# Swapping residues in a nanobody against an L,D-TPase catalytic domain-containing protein

Target, an L,D-TPase catalytic domain-containing protein: MPQRRIVIHPSRRLLELYEGNQRIRHYPIAVGKSLTPTPPGSYSIATKTMYPGGVFGSRWMGLSIPHYGIHGTNNPSSIGQAVSKGCIRMHNHHVEELFLLVEIGISVTIL

Starting nanobody (the binder), numbered sequentially along the chain: EVQLVESGGGLVQAGGSLRLSCVASGITDRLLLMAWYRQPPGNERDWVATISFGDTYYADSVKGRFTVSRDNAKNTLYLQMNSLEPEDTATYYCWDPWRNIWGQGTLVTVSS

Here is the predicted structure of the unmutated complex.
């Protein structure tokens, strides 16, 4: 059974989902521009929450580094830009799909 | 053990102010991403404010009246509520999104 893993390219504002060696999805993201970007490294999905609302949009997925995560948005015009504050932001419909496709514990690589 | 405990709620007349506190115990990292929600009587829990790393975000209904802040030395999150309206009556909760833990809530009642 091929394992799923997430690869995030902050400079390309791109999140990729792999199954084995095959990219099965890719999504535009907003990333941190300035003081507290999510640090490059190897992480995993640690927590998942549906419908947090507000700035978090429709889904929250916490990374294995405290206070960092991948979430939706209530400001979709920010997607594709370097304007987020630490966390990785996605369009709500994209993060809803990703949420269904990944489990707690899957690999998240931030390049 | 990790706990969030809200305090500072009470009865206040419309136009008044309150400051809510959320003390985080058992957390040894900084409170970089924290949020306030409220649940009006008989309704669903609504987002109020978020503090994320150095930035603050507010629901439209409270913008300009409420201010979220934190004091990491005291491991405490604050919500300063000014110009309170009867519609602000709710139980207020703090939330740690990363840990997915909630406080037990503190009741705010705004009388006309």
């Amino acid at each position: 059974m091929p394992q799923r893993r997430i690869v995030i390219h902050p400079s390309r504002r791109l999140l990729e989902l792999y199954e084995g060696n095959q990219r099965i999805r890719h999504y535009p993201i907003a990333v941190g521009k300035s003081l507290t970007p999510t640090p490059p490294g190897s992480y995993s999905i640690a927590t998942k929450t549906m419908y947090p609302g507000g700035v978090f949009g429709s889904r929250w997925m916490g990374l294995s580094i405290p206070h960092y995560g991948i979430h939706g948005t209530n400001n979709p015009s920010s997607i594709g830009q370097a304007v987020s504050k630490g966390c990785i932001r996605m369009h709500n419909h994209h993060v809803e799909e990703l949420f269904l496709l990944v489990e707690i514990g899957i690999s998240v690589t931030i390049l | 053990e990790v706990q969030l405990v809200e305090s500072g709620g009470g009865l206040v007349q419309a136009g008044g102010s309150l400051r809510l506190s959320c003390v985080a115990s058992g957390i040894t990292d900084r409170l970089l991403l924290m949020a306030w929600y409220r649940q009006p009587p008989g309704n669903e829990r609504d987002w109020v404010a978020t503090i994320s790393f150095g930035d603050t975000y507010y629901a439209d209904s409270v913008k300009g009246r409420f201010t979220v802040s934190r004091d990491n030395a005291k491991n405490t999150l604050y919500l300063q509520m000014n110009s309170l309206e009867p519609e602000d009556t709710a139980t207020y909760y703090c939330w740690d999104p990363w840990r997915n833990i909630w406080g037990q809530g503190t009741l705010v009642t705004v009388s006309s």

Nothing here is measured in a lab: every structure and every effect on binding is a computer prediction.

## Round 1: F53→G

The binder's F53, in CDR2, rests against the target's H67, Y68, K85 and G86. The way I see it, F53→G is a predicted loss for binding. The variant cannot be placed reliably on the target, probably because glycine has no side chain to reach across that patch. The starting design remains the parent sequence.

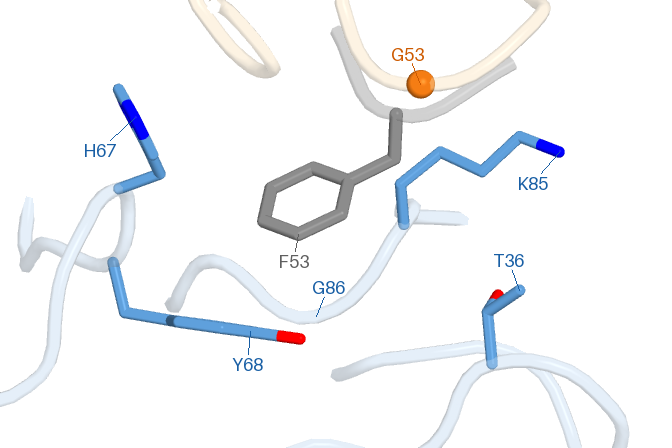
F53→G with the old side chain in gray, the new residue in orange, and target residues including H67, Y68 and K85 in blue. These views use one predicted model apiece and draw its polar contacts as dashes; the description keeps to bonds found in a majority of the models.

## Round 2: W98→A

The binder's W98, in CDR3, lies against the target's W60, G62, I65, P66 and H67. It also hydrogen-bonds to the target's backbone at L63 and I65, and through its own backbone to T47. As a variant of the parent sequence, W98→A is predicted to be a stronger binder.

A98 keeps only the contact with P66, and the binder's P97 loses touch with target F56. Elsewhere, though, binder L33 gains a backbone hydrogen bond to target H67, binder W47 reaches target G53, and binder W95 reaches target W60. My guess is that the bulky indole keeps the rest of the nanobody from settling in. W98→A is carried forward.

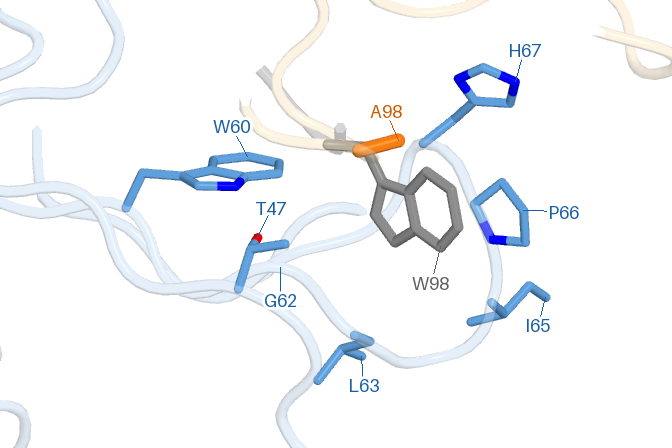
W98→A with target residues including T47, W60, I65, P66 and H67.

## Round 3: R30→Q

In CDR1, the binder's R30 hydrogen-bonds to target H67 through its backbone. The R30→Q mutant should, by prediction, bind about as well as the parent sequence. Q30 makes the same bond, which makes sense for an interaction that doesn't use the side chain. The parent sequence keeps R30.

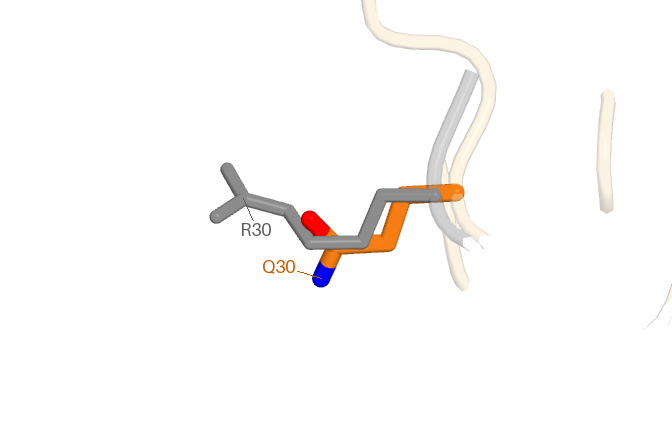
R30→Q, with no target residue close enough to be drawn.

## Round 4: L32→M

The binder's L32, also in CDR1, leans on target H67. The way I see it, L32→M is a non-event for predicted binding. Methionine touches the same histidine, and a similarly sized hydrophobic side chain presumably covers the ring equally well. L32 stays.

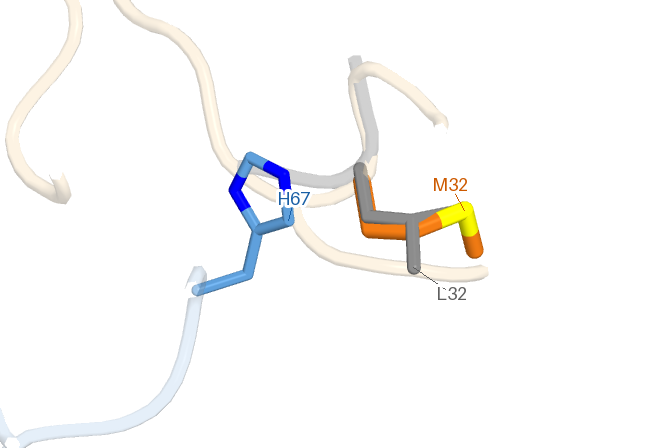
L32→M beside target H67.

## Round 5: S52→R

The binder's S52, in CDR2, only grazes target K85. As a variant of the parent sequence, S52→R is expected to be a weaker binder. The arginine hydrogen-bonds to target H71 and contacts C87, but it also brings a positive charge close to target R89. Repulsion likely outweighs the added contacts, and the swap is dropped.

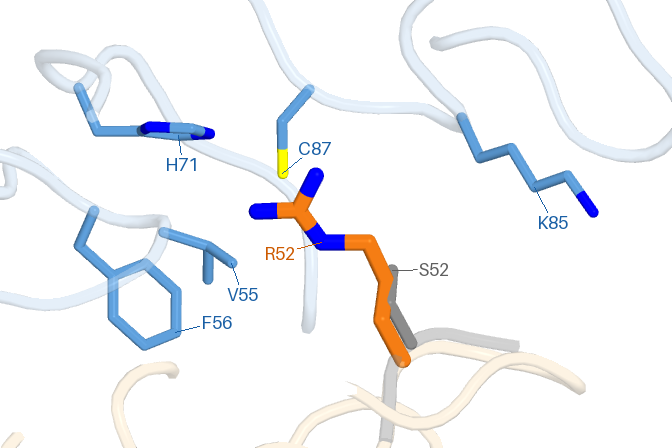
S52→R with target V55, F56, H71, K85 and C87.

## Round 6: D55→Q

The binder's D55, further along CDR2, sits against target K85. The D55→Q mutant is predicted to bind much as the parent sequence does. Glutamine holds that contact without a charge, so in this background a neutral polar side chain seems sufficient. D55 is retained.

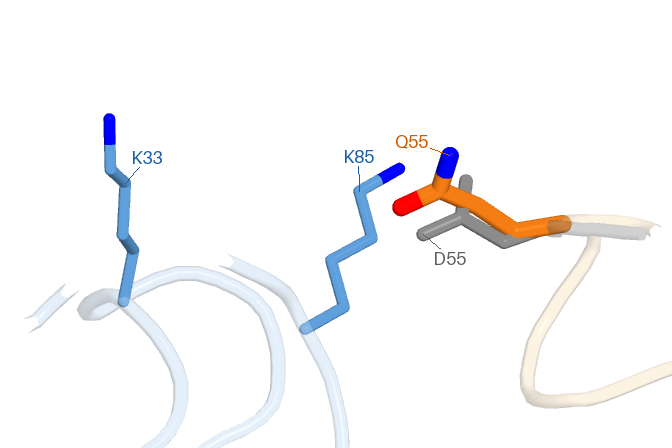
D55→Q with target K33 and K85.

## Round 7: L33→F

In CDR1, the binder's L33 nestles against the target's F56, W60 and H67, and its backbone hydrogen-bonds to H67. I read L33→F as a large predicted loss for binding. No dependable docking arrangement emerges. Another ring among aromatics sounds attractive, but a space that suits leucine may be too tight for phenylalanine. L33 stays.

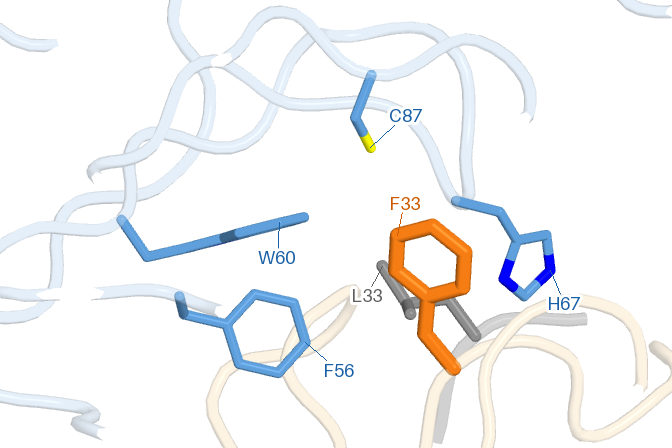
L33→F with target F56, W60, H67 and C87.

## Round 8: F53→L

In the current parent sequence, the binder's F53 contacts target Y68 and K85. The F53→L variant is predicted to be a far weaker binder, and its position on the target is uncertain. Hydrophobicity alone is apparently not enough, perhaps because the shorter, branched leucine cannot span the same surface. The swap is discarded.

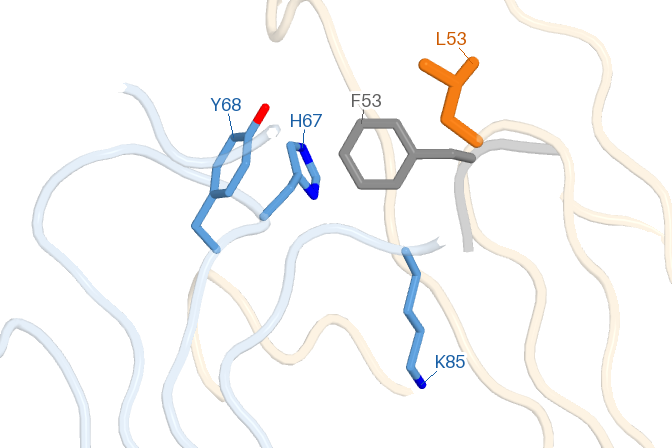
F53→L with target H67, Y68 and K85.

## Round 9: D29→L

The binder's D29, in CDR1, hydrogen-bonds to target H67. The D29→L mutant is expected to bind far less avidly than the parent sequence. L29 finds no lasting contact, and the backbone hydrogen bonds from binder L33 to target H67 and from binder P97 to target T47 disappear too. Leucine's side chain cannot hydrogen-bond, so I suspect the loop loses a polar anchor that helps position its neighbors. D29 stays.

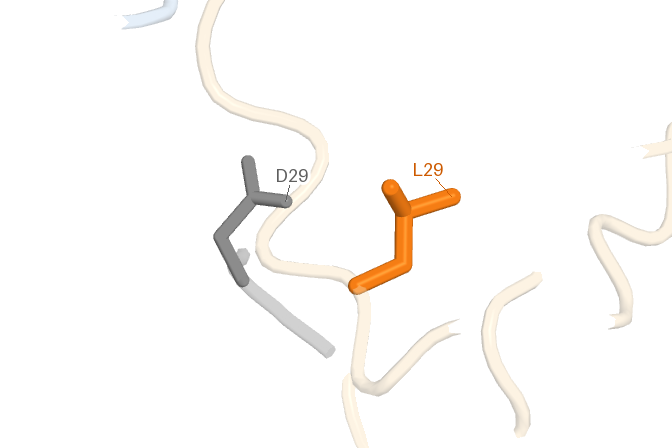
D29→L with the old binder laid onto the new pose and no target residue close enough to be drawn.

## Round 10: A98→T

The binder's A98 touches target P66. The way I see it, A98→T leaves predicted binding essentially unchanged.

T98 contacts the target's P66 and H67, hydrogen-bonds to the H67 backbone, and bonds to T47 through its own backbone. Meanwhile, binder P97 regains target F56 but gives up its own bond to T47. The position seems to accept either small residue, and the rearranged contacts may simply balance out. The parent sequence keeps alanine.

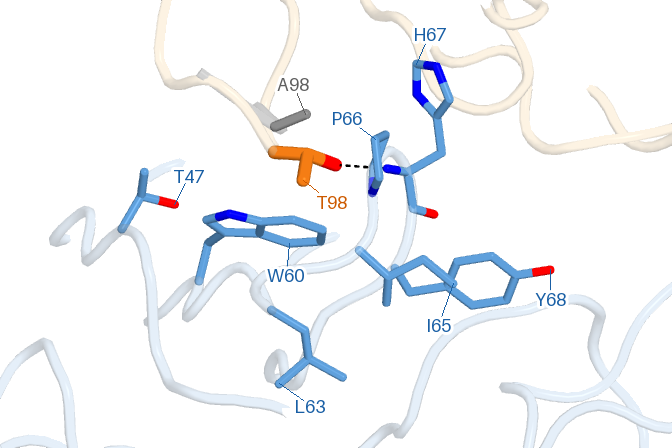
A98→T with target residues including T47, W60, P66 and H67.

## Round 11: R30→N

Back in CDR1, the binder's R30 still meets target H67 through a backbone hydrogen bond. As a variant of the parent sequence, R30→N is modelled as a roughly equal binder. The bond survives, as it does with glutamine, suggesting that neither arginine's length nor its charge matters much here. R30 remains.

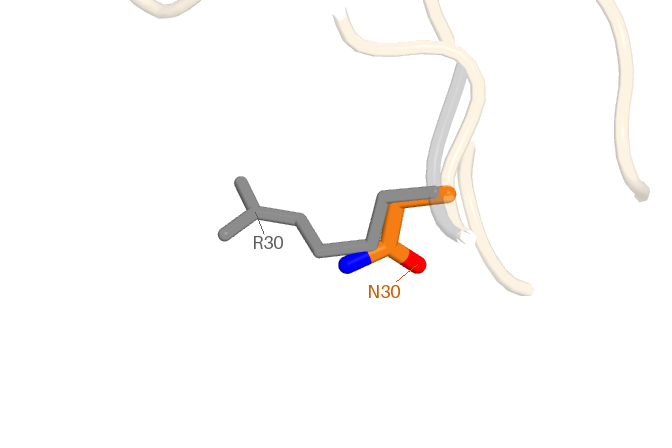
R30→N, with no target residue near enough to appear.

## Round 12: P97→Y

The binder's P97, in CDR3, rests on target W60, and its backbone hydrogen-bonds to target T47 and W60. The P97→Y mutant should bind far less avidly than the parent sequence, going by the prediction. The complex is too uncertain to read contacts from. Proline is compact and restricts the backbone, so tyrosine may both crowd the site and loosen the loop. P97 stays.

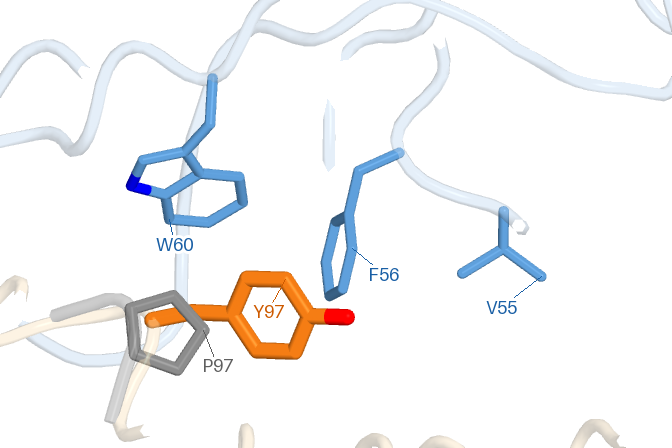
P97→Y laid onto the earlier design's pose, with target V55, F56 and W60.

## Round 13: L32→G

The binder's L32 lies against target H67. To my eye, L32→G is a major loss for predicted binding. Glycine hardly reaches the histidine, and binder D29 loses its hydrogen bond to it as well. Since methionine is tolerated, the likely need is for enough side chain to cover H67, and glycine's flexibility may also unsettle CDR1. The swap is dropped.

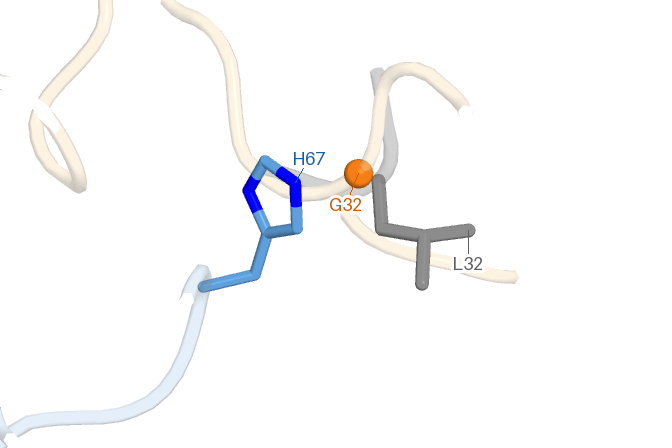
L32→G beside target H67.

## Round 14: L33→Y

The binder's L33 fits against target F56, W60 and H67, with its backbone bonded to H67. As a variant of the parent sequence, L33→Y is predicted to be a much weaker binder. As with phenylalanine, no trustworthy placement is found. The shared result points to ring bulk as the likelier problem than tyrosine's hydroxyl. Leucine is retained.

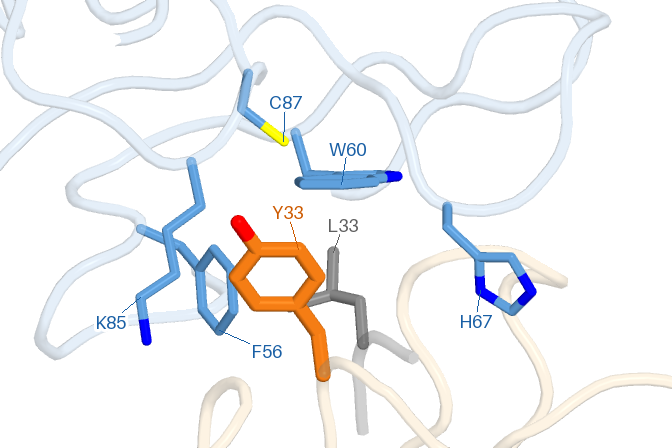
L33→Y with target F56, W60, H67, K85 and C87.

## Round 15: F53→A

The binder's F53 lies along target Y68 and K85. The F53→A mutant is expected to bind much more weakly than the parent sequence, and it has no well-defined seat on the target. Glycine, leucine and alanine all have less reach than phenylalanine, which may be their common problem. The parent sequence is unchanged.

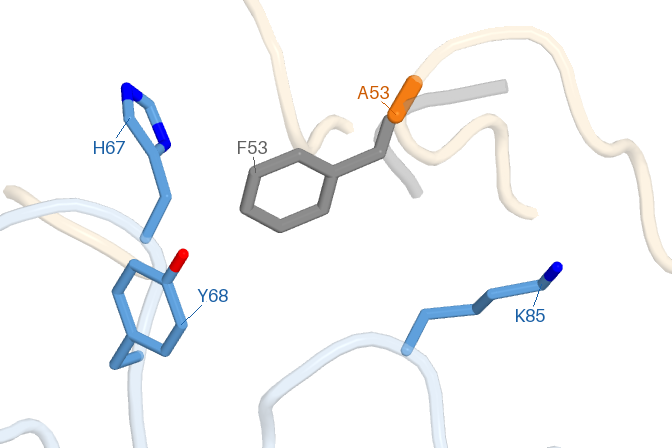
F53→A with target H67, Y68 and K85.

## Round 16: S52→D

The binder's S52 makes only glancing contact with target K85. The way I see it, S52→D is a predicted gain for binding.

D52 now sits against K85, although binder P97 loses its backbone bond to target T47. No salt bridge from D52 shows up, but a negative charge plausibly suits the neighborhood of target K85 and R89, which would also account for arginine doing poorly here. S52→D joins W98→A in the parent sequence.

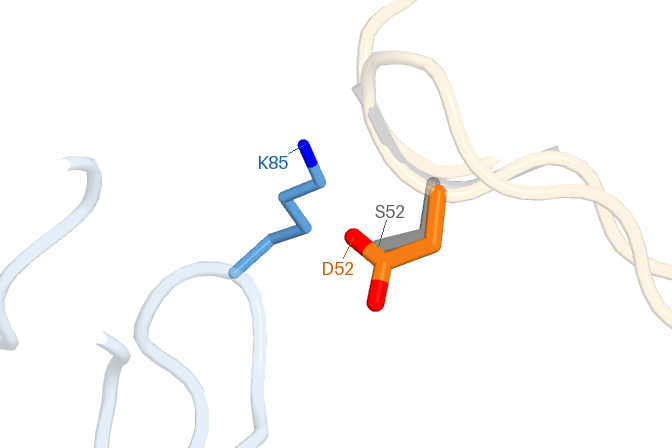
S52→D beside target K85.

## Round 17: P97→Q

The binder's P97 now meets target W60, through both close contact and a backbone hydrogen bond. As a variant of the parent sequence, P97→Q is computed to be a far weaker binder, with no credible bound arrangement. Glutamine is slimmer than tyrosine and also fares badly, so proline's rigidity, or the fit of its ring against tryptophan, is probably what counts. P97 stays.

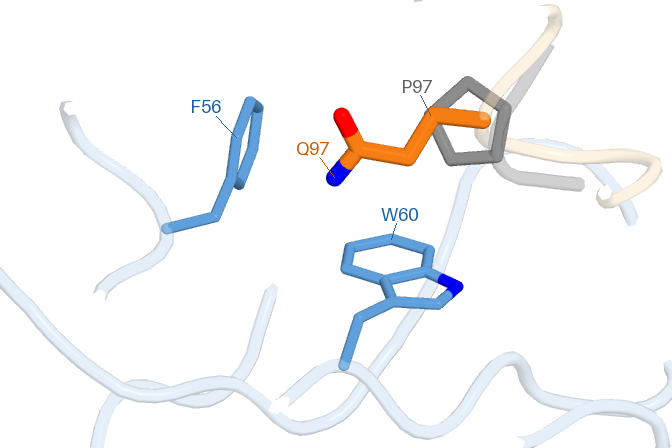
P97→Q with target F56 and W60.

## Round 18: F53→K

The binder's F53, now next to D52, contacts target Y68 and K85. The F53→K mutant is predicted to bind more avidly than the parent sequence.

K53 runs along the target's H67, Y68 and K85, hydrogen-bonds to the H67 backbone, and bonds to K85 through its own backbone. Binder P97 also recovers its bond to target T47. Lysine's long hydrocarbon stem probably supplies the reach that the shorter replacements lack, while its tip adds a hydrogen-bond donor. D52 may help offset its charge, though lysine is never tried without it. F53→K is carried forward.

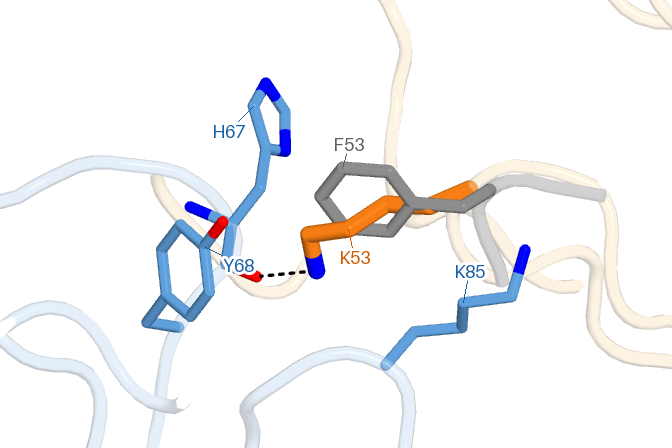
F53→K with target H67, Y68 and K85.

## Round 19: T50→D

The binder's T50, in CDR2, sits against target V55 and F56. I'd call T50→D a large loss for predicted binding.

D50 keeps F56 but loses V55. Also gone are binder A35's contact with target F56, binder A98's contact with target H67, and the salt bridge between binder D55 and target K33. Pressing a carboxylate against a hydrophobic patch is likely costly enough to shift the surrounding interface. T50 stays.

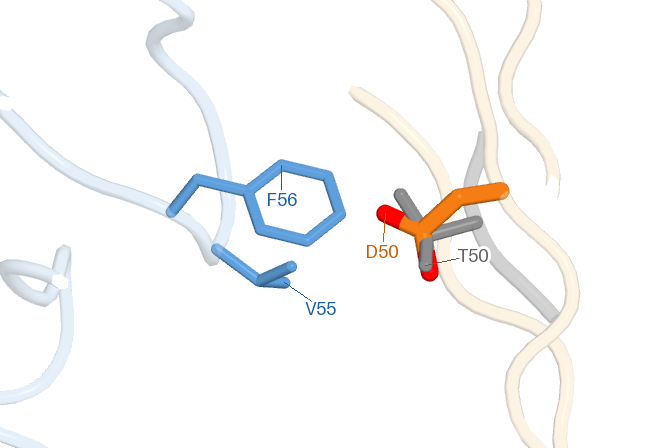
T50→D with target V55 and F56.

## The resulting design: W98→A + S52→D + F53→K

The best design overall carries W98→A + S52→D + F53→K. It is predicted to bind far better than the starting nanobody, and its interface is modelled with confidence.

Final sequence: EVQLVESGGGLVQAGGSLRLSCVASGITDRLLLMAWYRQPPGNERDWVATIDKGDTYYADSVKGRFTVSRDNAKNTLYLQMNSLEPEDTATYYCWDPARNIWGQGTLVTVSS

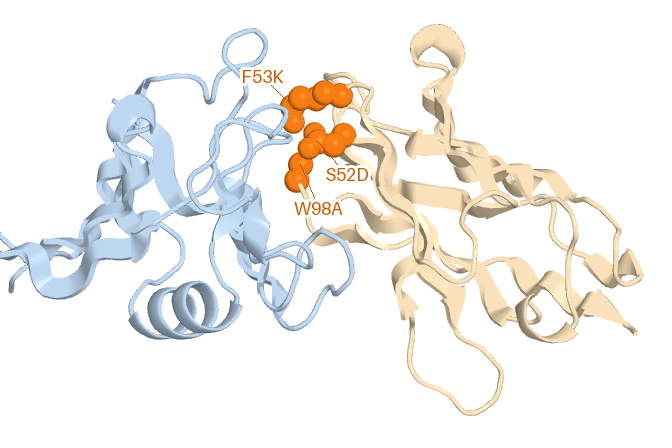
The whole final complex, with the target in pale blue, the binder in pale orange, and the side chains that differ from the start as orange spheres.

## What this target wants from a binder

The predictions favor a close fit around the target's F56, W60 and H67. On the binder, that means leucine at 33 rather than an aromatic ring, proline at 97, and threonine rather than aspartate at 50. Target H67 appears to want both a hydrogen-bond partner, binder D29, and hydrophobic cover from leucine or methionine at 32. At binder position 98, small residues such as alanine or threonine are favored over tryptophan, despite its wider contacts.

Toward the target's Y68 and K85, the predictions favor a long side chain at binder position 53, with lysine best in the company of D52, and they disfavor glycine, alanine and leucine. Position 52 does better with an acid and worse with arginine. Its effect may be electrostatic or indirect, since D52 is not among the final design's direct contacts.

Binder position 30 works through its backbone and tolerates both replacements tried. Position 55 accepts glutamine in an earlier background, but in the final design D55 forms salt bridges with target K33 and K85, so that freedom may not carry over.

The binder's A35, Y37, W47, Y57, W95 and N100 complete the interface, covering the target's P52 to F56 stretch along with T47, T49, W60 and R89. None is swapped, so their preferences remain unknown. At the positions that are tested, the predictions argue against crowding the aromatic patch, stripping cover from target H67, or placing a positive charge beside target R89.